# Editing an antibody against a GIY-YIG domain protein

The target is a GIY-YIG domain-containing protein from Bacillota.

Target sequence: MKQEGHSPKGTPFYCCQEFIYRKGRISMNYTYILTCADGTFYCGWTNDLDKRLKVHNQGKGAKYTKPRRPVVLSYYEAFETKQEAMSREYAIKHMSRAEKEHLIKKTGFQRTS

Starting antibody Fv, with heavy (HC) and light (LC) chains each numbered sequentially: VH: EVQLQQSGAELVKPGASVKLSCTASGFSTISYYLHWVKQRPEKGLEWIGRILPYNGDTKYDPKFQDKATITADTSSNTAYLQLSSLTSEDTAVYYCAGQDGTSLDYWGQGTTLTVSS VL: DIQMTQSPASLSASVGETVTITCRASGNINKFLAWYQQKQGKSPQLLVYNANSLEDGVPSRFSGSGSGTQYSLKINSLQPEDFGSYYCQHNVGGRFTFGGGTKLEIK

Predicted complex (target, then binder):
Amino acid sequence: MKQEGHSPKGTPFYCCQEFIYRKGRISMNYTYILTCADGTFYCGWTNDLDKRLKVHNQGKGAKYTKPRRPVVLSYYEAFETKQEAMSREYAIKHMSRAEKEHLIKKTGFQRTS
Amino acid sequence: EVQLQQSGAELVKPGASVKLSCTASGFSTISYYLHWVKQRPEKGLEWIGRILPYNGDTKYDPKFQDKATITADTSSNTAYLQLSSLTSEDTAVYYCAGQDGTSLDYWGQGTTLTVSS
Amino acid sequence: DIQMTQSPASLSASVGETVTITCRASGNINKFLAWYQQKQGKSPQLLVYNANSLEDGVPSRFSGSGSGTQYSLKINSLQPEDFGSYYCQHNVGGRFTFGGGTKLEIK
């Protein structure tokens, strides 16, 4: 399954595939950073990045992101458990802006085809 | 600049335990995973596990689940690897590594552990 | 866990040649892959992250490529200092699994 989206010019949306181990026993959990329209960052976790990104851009994702749409997925990490993703979310939320910018610079992908 | 400094070489007897250390400088104590990696003589790299120091969140390769315990002390910016019930199979160089994003960007110098009667 | 199969296990080449090392993952790792160099007696050093991004300070003769389950490291115009071992590693699911390594010997 491929998902592709474009928001404002030059800022493509990405989707991520759920990593599936034999017999579908493992769903992935993601910690992510969005870049908002005002240039600020939002960090969250989800088990479905594509759905979550759509919900944010529909204005139903979070109080913070609603007035700052459109948002673009700028960084993510994948974990086997919800607890790991939430733990990483907490760590990223405590990063300075410079540290978050550094993580975003290191991402290789902002979209999936 | 991030630096990882590991404790010195260890010579221990089978059945004992050992605790290796890795002290980081230039790392945020809240934001970065520290990893332990094993390399036996003439072998490849084996990931042992990692810790997020600020909350103690750890994850291990199942192969090491009953062998290794990873802890951290954020006040001294130090992570530890404790290995229990040592055997000759534990003779190896042990690296600590610092994660930046999704890769292991920073590596300590390695600690040689020799388990010998 | 997703396993990494790295090939070849060893490789001999002359200075100036181009070599390619490959890694195959047992499942899609979506470019969550890094390459490391380890010179004899030294710690590993990061070369490439996210499959194709070159770490700062790494010579441009190194390049990574691939997607899905298949990835490659290419070294153009091999230099004497490139002698050593190379490892791929995925970081999917909070696990950091290494390939078996490739020992690069210069003729």

Every structure and outcome here is a computer prediction, and none has been measured in a laboratory.

## The CDR1 loops and CDR-H3

The first variant is HC T29I, at a CDR-H1 threonine with no stable target contact. Predicted binding is unchanged, probably because isoleucine does not engage the target either. Edits carry forward only when a variant ranks better, and residues named without HC or LC belong to the target.

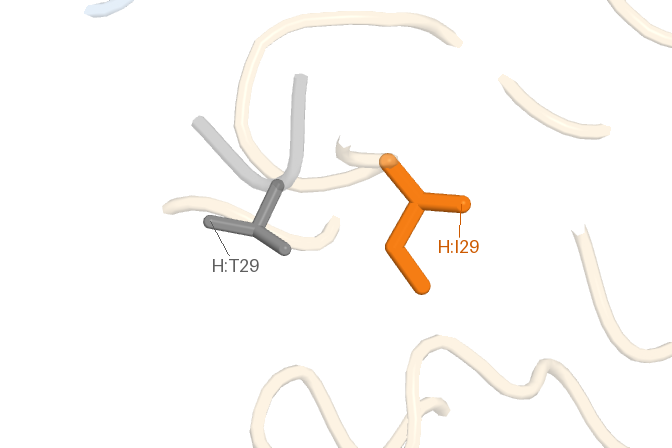
HC T29I has no target residue near enough to draw; close-ups show old side chains in gray, new ones in orange and target residues in blue. Each close-up shows one of several predicted models, with close polar atoms joined by dashes; the discussion ignores those that don't recur across predictions.

LC N30I replaces a CDR-L1 asparagine that hydrogen-bonds to Tyr76. The variant ranks about the same. Isoleucine rests against Glu18 instead, and HC Tyr54 gains a hydrogen bond to Tyr90, so the changes may offset each other.

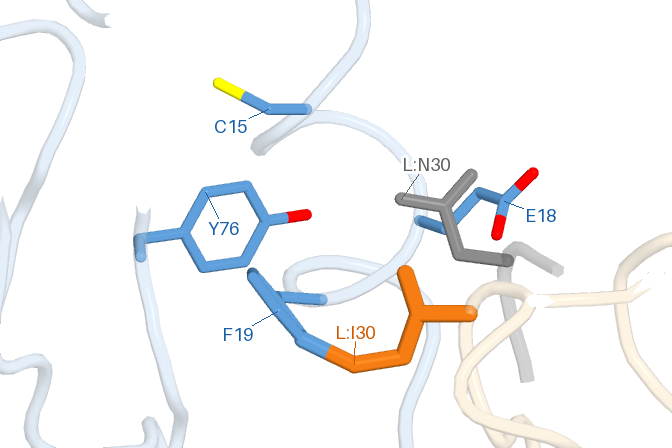
LC N30I with target Cys15, Glu18, Phe19 and Tyr76.

In CDR-H3, HC D100Q alters an aspartate that hydrogen-bonds to His102 and forms a salt bridge with Lys106. The predicted effect is neutral. Glutamine keeps the His102 bond and adds a backbone hydrogen bond to Arg88, which may compensate for the lost charge pair.

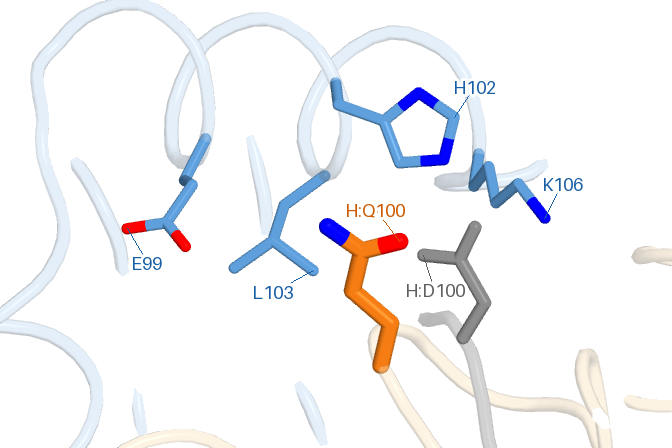
HC D100Q with target Glu99, His102, Leu103 and Lys106.

## CDR-H2 and the surrounding loops

HC Y54I changes a CDR-H2 tyrosine that lies against Tyr90 and hydrogen-bonds to the Ser87 backbone. Predicted affinity rises, and the edit is kept. Isoleucine nestles among Tyr90, Ala91 and His94, suggesting that a branched hydrophobic group suits this helix face better than a long aromatic one. Elsewhere, HC Tyr32 meets Glu99 and LC Asn30 loses its Tyr76 bond.

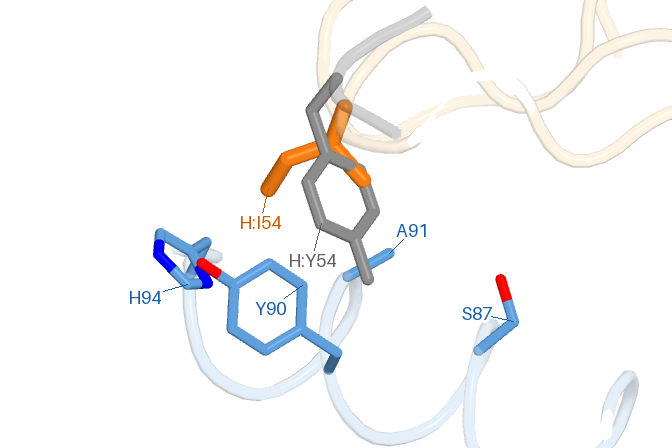
HC Y54I with target Ser87, Tyr90, Ala91 and His94.

Next comes HC Y33P/R50N with LC F32R/V92L. HC Tyr33 contacts Phe79 and Arg88, HC Arg50 pairs with Glu84, LC Phe32 meets Tyr76, and LC Val92 grazes Met28. Predicted binding holds level. HC Pro33 retains Arg88, while HC Asn50 loses the salt bridge. A hydrogen bond from LC Arg32 to Tyr76 and closer contact between LC Leu92 and Met28 may balance the losses.

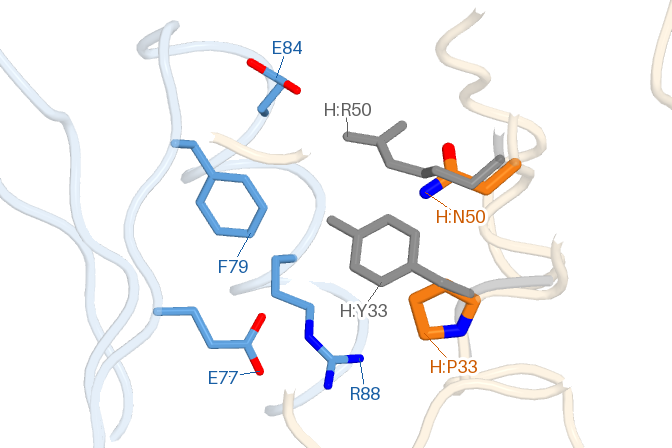
HC Y33P/R50N with target Glu77, Phe79, Glu84 and Arg88.

HC S31N/I54P/G101S spans the heavy-chain loops. HC Ser31 hydrogen-bonds to Arg88 and Ala91, HC Ile54 covers the Tyr90 patch, and HC Gly101 skims Tyr75, Glu77, Arg88 and Leu103. The result is a large predicted loss. HC Ser101 reaches Lys106, but HC Asn31 lacks the Ala91 bond and HC Pro54 leaves the surface. A looser hold on the helix is a plausible cause.

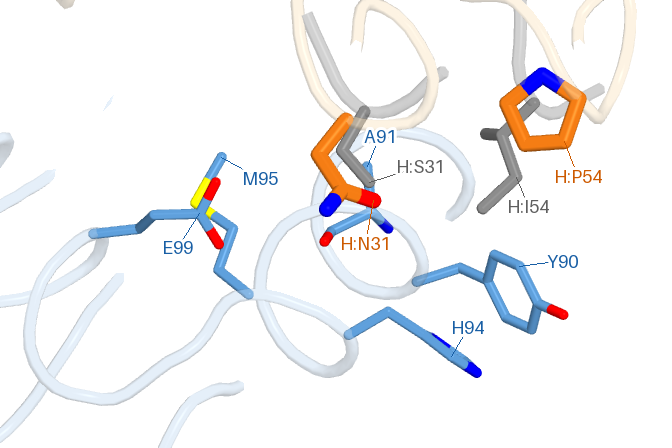
HC S31N/I54P with target Tyr90, Ala91, His94 and Met95.

HC N55D with LC F32W/V92L edits an asparagine bonded to Ser87, the phenylalanine on Tyr76 and the valine near Met28. This variant ranks better and becomes the best design so far. HC Asp55 keeps the Ser87 bond, LC Trp32 spans Tyr76 and Glu77, and LC Leu92 settles against Met28. The larger side chains may fill space better, though no edit can be credited alone. LC Tyr49 also takes over from LC Asn50 in bonding to the Lys106 backbone.

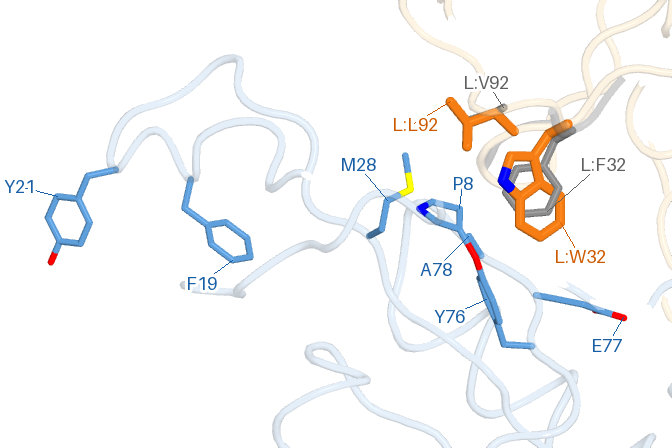
LC F32W/V92L with target residues including Met28, Tyr76 and Glu77.

## The light-chain side

LC Y49F removes the hydroxyl from a framework tyrosine that leans on Lys106 and bonds to its backbone. Predicted affinity stays about the same. Phenylalanine lies against Lys106 and Thr107, so ring contact seems sufficient here.

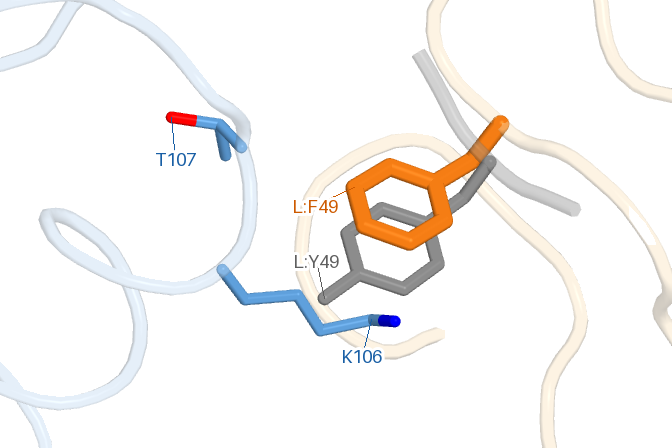
LC Y49F with target Lys106 and Thr107.

LC N30D places a charge on a residue that now has no lasting target contact. There is no predicted gain or loss. Aspartate only brushes Tyr76, probably too lightly to matter.

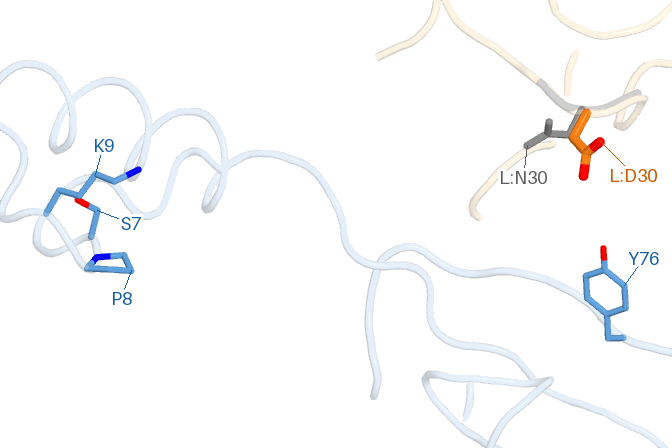
LC N30D with target Ser7, Pro8, Lys9 and Tyr76.

In CDR-L3, LC G93N replaces a glycine whose backbone hydrogen-bonds to that of Glu80. Predicted binding is reduced. Asparagine touches Met28, but the backbone bond disappears, LC Leu92 loses Met28, and HC Tyr33 loses Phe79. Glycine's small size and flexibility probably let this loop approach the end of the target strand.

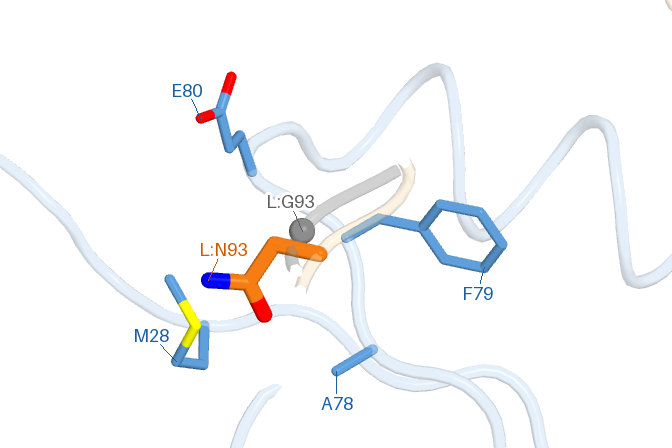
LC G93N with target Met28, Ala78, Phe79 and Glu80.

## CDR-H1, CDR-H3 and their partner loops

HC Y33T/I54L/D55Q/D100S changes, respectively, the contacts with Phe79 and Arg88, the Tyr90 patch, Ser87, and His102 and Lys106. It ranks far worse than the best design so far. The antibody shifts: HC Thr33 merely grazes Arg88, HC Leu54 keeps only Tyr90, HC Gln55 touches Ser87 without bonding, and HC Ser100 has just a backbone bond to Arg88. These changes probably add up.

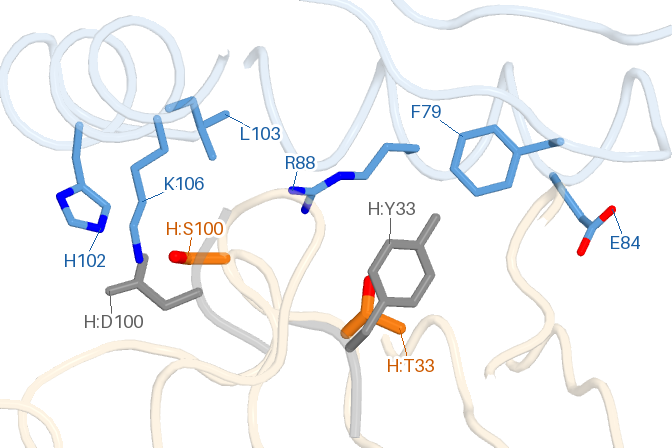
HC Y33T/D100S with target Phe79, Arg88, His102 and Lys106.

Another variant joins HC S31E/D100Q/T102S to LC G94F. HC Ser31 bonds to Arg88 and Ala91, HC Asp100 to His102, and LC Gly94 to the Ala78 backbone, while HC Thr102 skims Tyr75, Glu77 and Thr107. Predicted affinity falls sharply. The antibody cannot be placed reliably, so no contacts explain the result. HC D100Q was neutral alone earlier, which points toward the other edits or their combination.

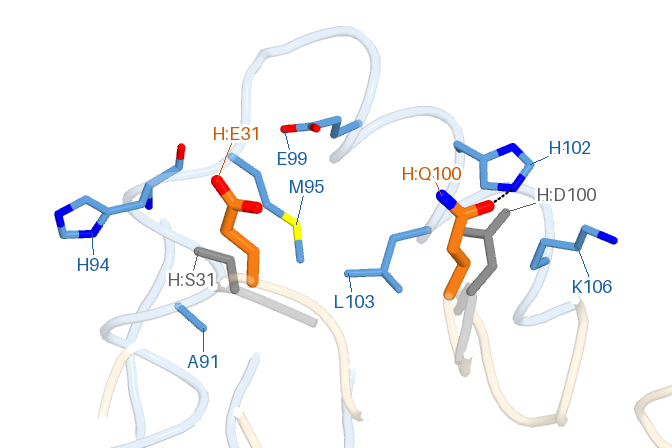
HC S31E/D100Q with target Ala91, Met95, His102 and Lys106.

HC Y32F/I54Y comes with LC W32Y/R95P. Beforehand, HC Tyr32 contacts Met95 and Glu99, HC Ile54 the Tyr90 patch, and LC Trp32 Tyr76 and Glu77, while LC Arg95 forms a salt bridge with Glu80. The predicted effect is strongly negative. In a shifted complex, HC Tyr54 holds only Tyr90 and the other new residues scarcely reach the target. Thinner packing and the missing salt bridge may both contribute.

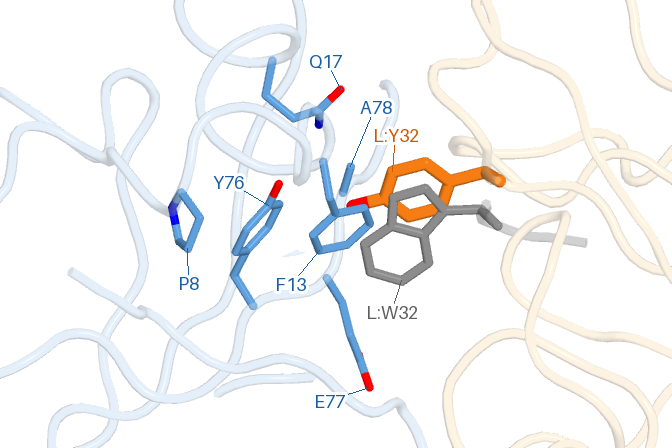
LC W32Y with target residues including Tyr76, Glu77 and Ala78.

HC Y33L with LC Y49E/E55L alters the tyrosine on Phe79 and Arg88, along with the tyrosine and salt-bridging glutamate that hold Lys106. A large predicted loss follows. HC Leu33 keeps only Arg88, LC Leu55 disengages, and LC Glu49 forms its own salt bridge with Lys106. Since losing Phe79 was tolerated in the HC Y33P variant, disruption around Lys106 is a reasonable suspect.

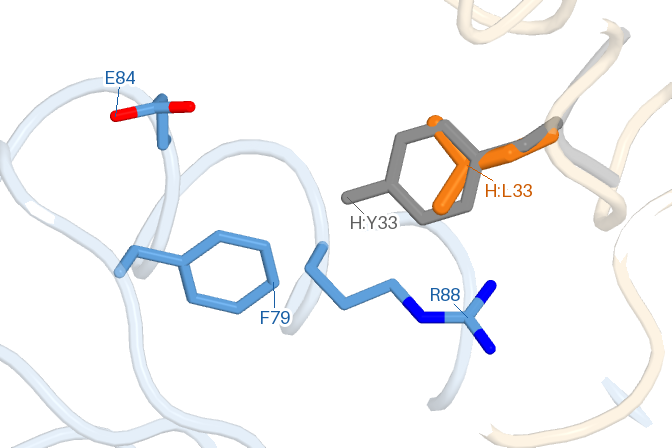
HC Y33L with target Phe79, Glu84 and Arg88.

In HC L34M/D100H with LC F96Y, only the aspartate starts with target contacts, at His102 and Lys106. Predicted binding is unchanged. Histidine just brushes His102 and Leu103, and the other new residues stay out of contact. Apparently the aspartate's interactions are dispensable in this setting.

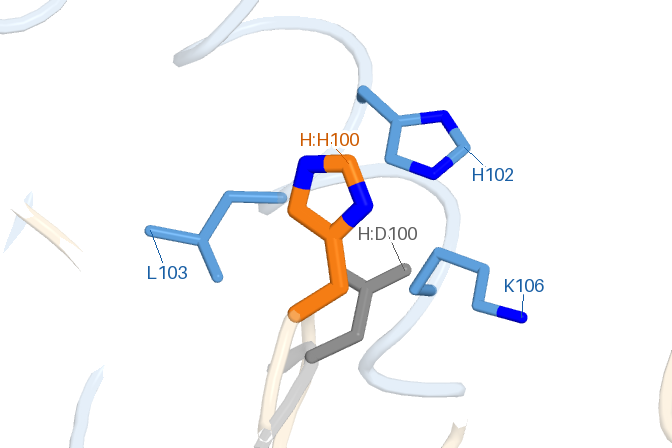
HC D100H with target His102, Leu103 and Lys106.

HC S103W accompanies LC N30I/W32V/G93M. HC Ser103 grazes Lys106, LC Asn30 is free, LC Trp32 covers Tyr76 and Glu77, and LC Gly93 bonds to Glu80. The variant ranks worse. The antibody moves, bringing LC Val32 to Pro12 and LC Met93 against Tyr21, Met28 and Ala78 through Glu80. This broad contact seemingly cannot replace the backbone bond and tryptophan packing.

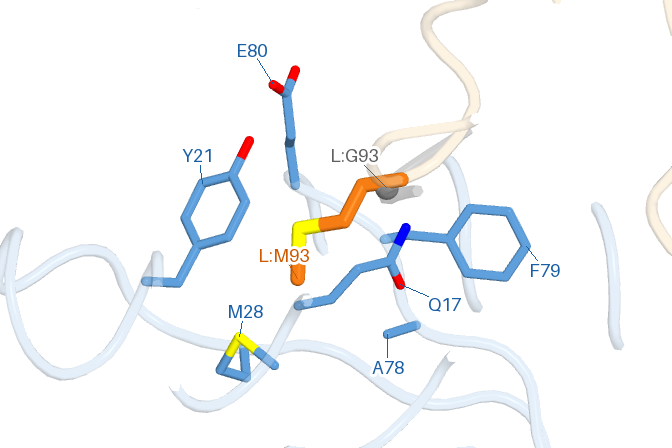
LC G93M with target Tyr21, Met28, Ala78, Phe79 and Glu80.

HC Y32N/L34M/G101A is combined with LC N30D. HC Tyr32 touches Met95 and bonds to Glu99, HC Gly101 sits loosely near residues including Leu103 and Thr107, and the other two make no stable contact. Predicted binding is improved, and all four edits are kept. HC Ala101 now presses against Lys106 and HC Asp100 against His102, while HC Asn32 only skims Arg88 and Met95. The added methyl may fill a small gap. HC L34M and LC N30D appeared in neutral variants, but neither remaining edit is tested alone.

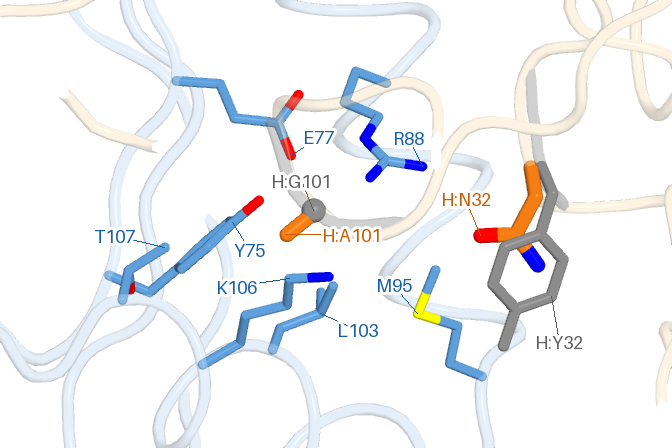
HC Y32N/G101A with target Arg88, Met95, Leu103 and Lys106.

HC Y33R/D100S with LC G94L replaces the tyrosine on Phe79 and Arg88, the aspartate on His102 and Lys106, and a glycine near Ala78 and Phe79. Predicted affinity falls steeply. HC Arg33 pairs with Glu77 but lies close to the positive Arg88, HC Ser100 loses Lys106, and LC Leu94 only grazes Glu84. LC Gly93 also loses its Glu80 bond, so both charge repulsion and a displaced CDR-L3 are plausible causes.

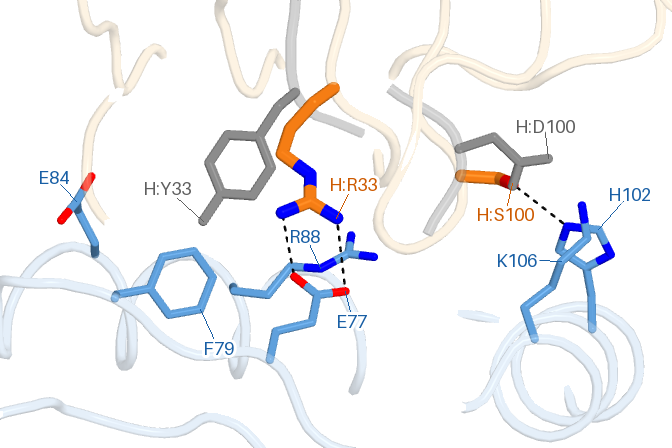
HC Y33R/D100S with target Glu77, Phe79, Arg88, His102 and Lys106.

## The whole interface

The overall best design carries HC Y32N/L34M/Y54I/N55D/G101A and LC N30D/F32W/V92L. It ranks far better than the start, and its interface is predicted with confidence.

Final sequence: VH: EVQLQQSGAELVKPGASVKLSCTASGFSTISNYMHWVKQRPEKGLEWIGRILPIDGDTKYDPKFQDKATITADTSSNTAYLQLSSLTSEDTAVYYCAGQDATSLDYWGQGTTLTVSS VL: DIQMTQSPASLSASVGETVTITCRASGNIDKWLAWYQQKQGKSPQLLVYNANSLEDGVPSRFSGSGSGTQYSLKINSLQPEDFGSYYCQHNLGGRFTFGGGTKLEIK

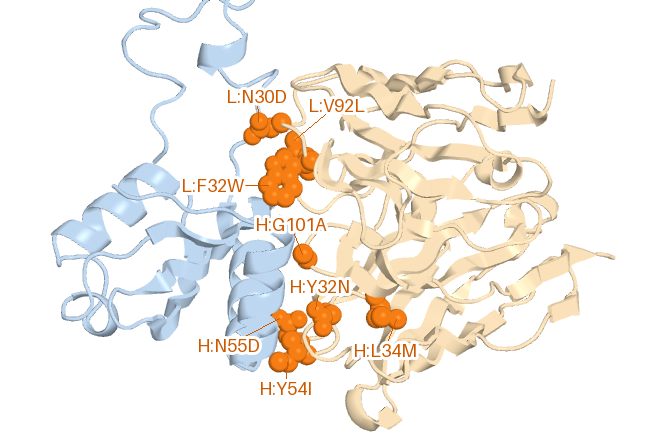
The final complex, with the target pale blue, the antibody pale orange and side chains that differ from the start as orange spheres.

Along the target helix bearing Ser87 through His94, the predictions favor isoleucine at HC 54, the only gain traced to a single edit, supported by short hydrogen-bonding residues at HC 31 and HC 55. They also favor designs with tryptophan at LC 32 against Tyr76, leucine at LC 92 against Met28 and alanine at HC 101 against Lys106, although each arrives with other edits.

The favored design matches the target's charges: HC Arg50, HC Lys59 and LC Arg95 meet the acidic Glu80 and Glu84 patch, while HC Asp105 and LC Glu55 meet Lys106 beside an aromatic ring at LC 49. Not every salt bridge appears essential, since HC 100 accepts glutamine and one neutral variant lacks HC Arg50.

The predictions argue against replacing LC Gly93, whose backbone pairs with Ala78 and Glu80. Less certainly, because the evidence comes from combined edits, they disfavor bulk at LC 94, proline at HC 54, a positive charge at HC 33 beside Arg88, and removing the LC 49 ring and LC 55 acid together.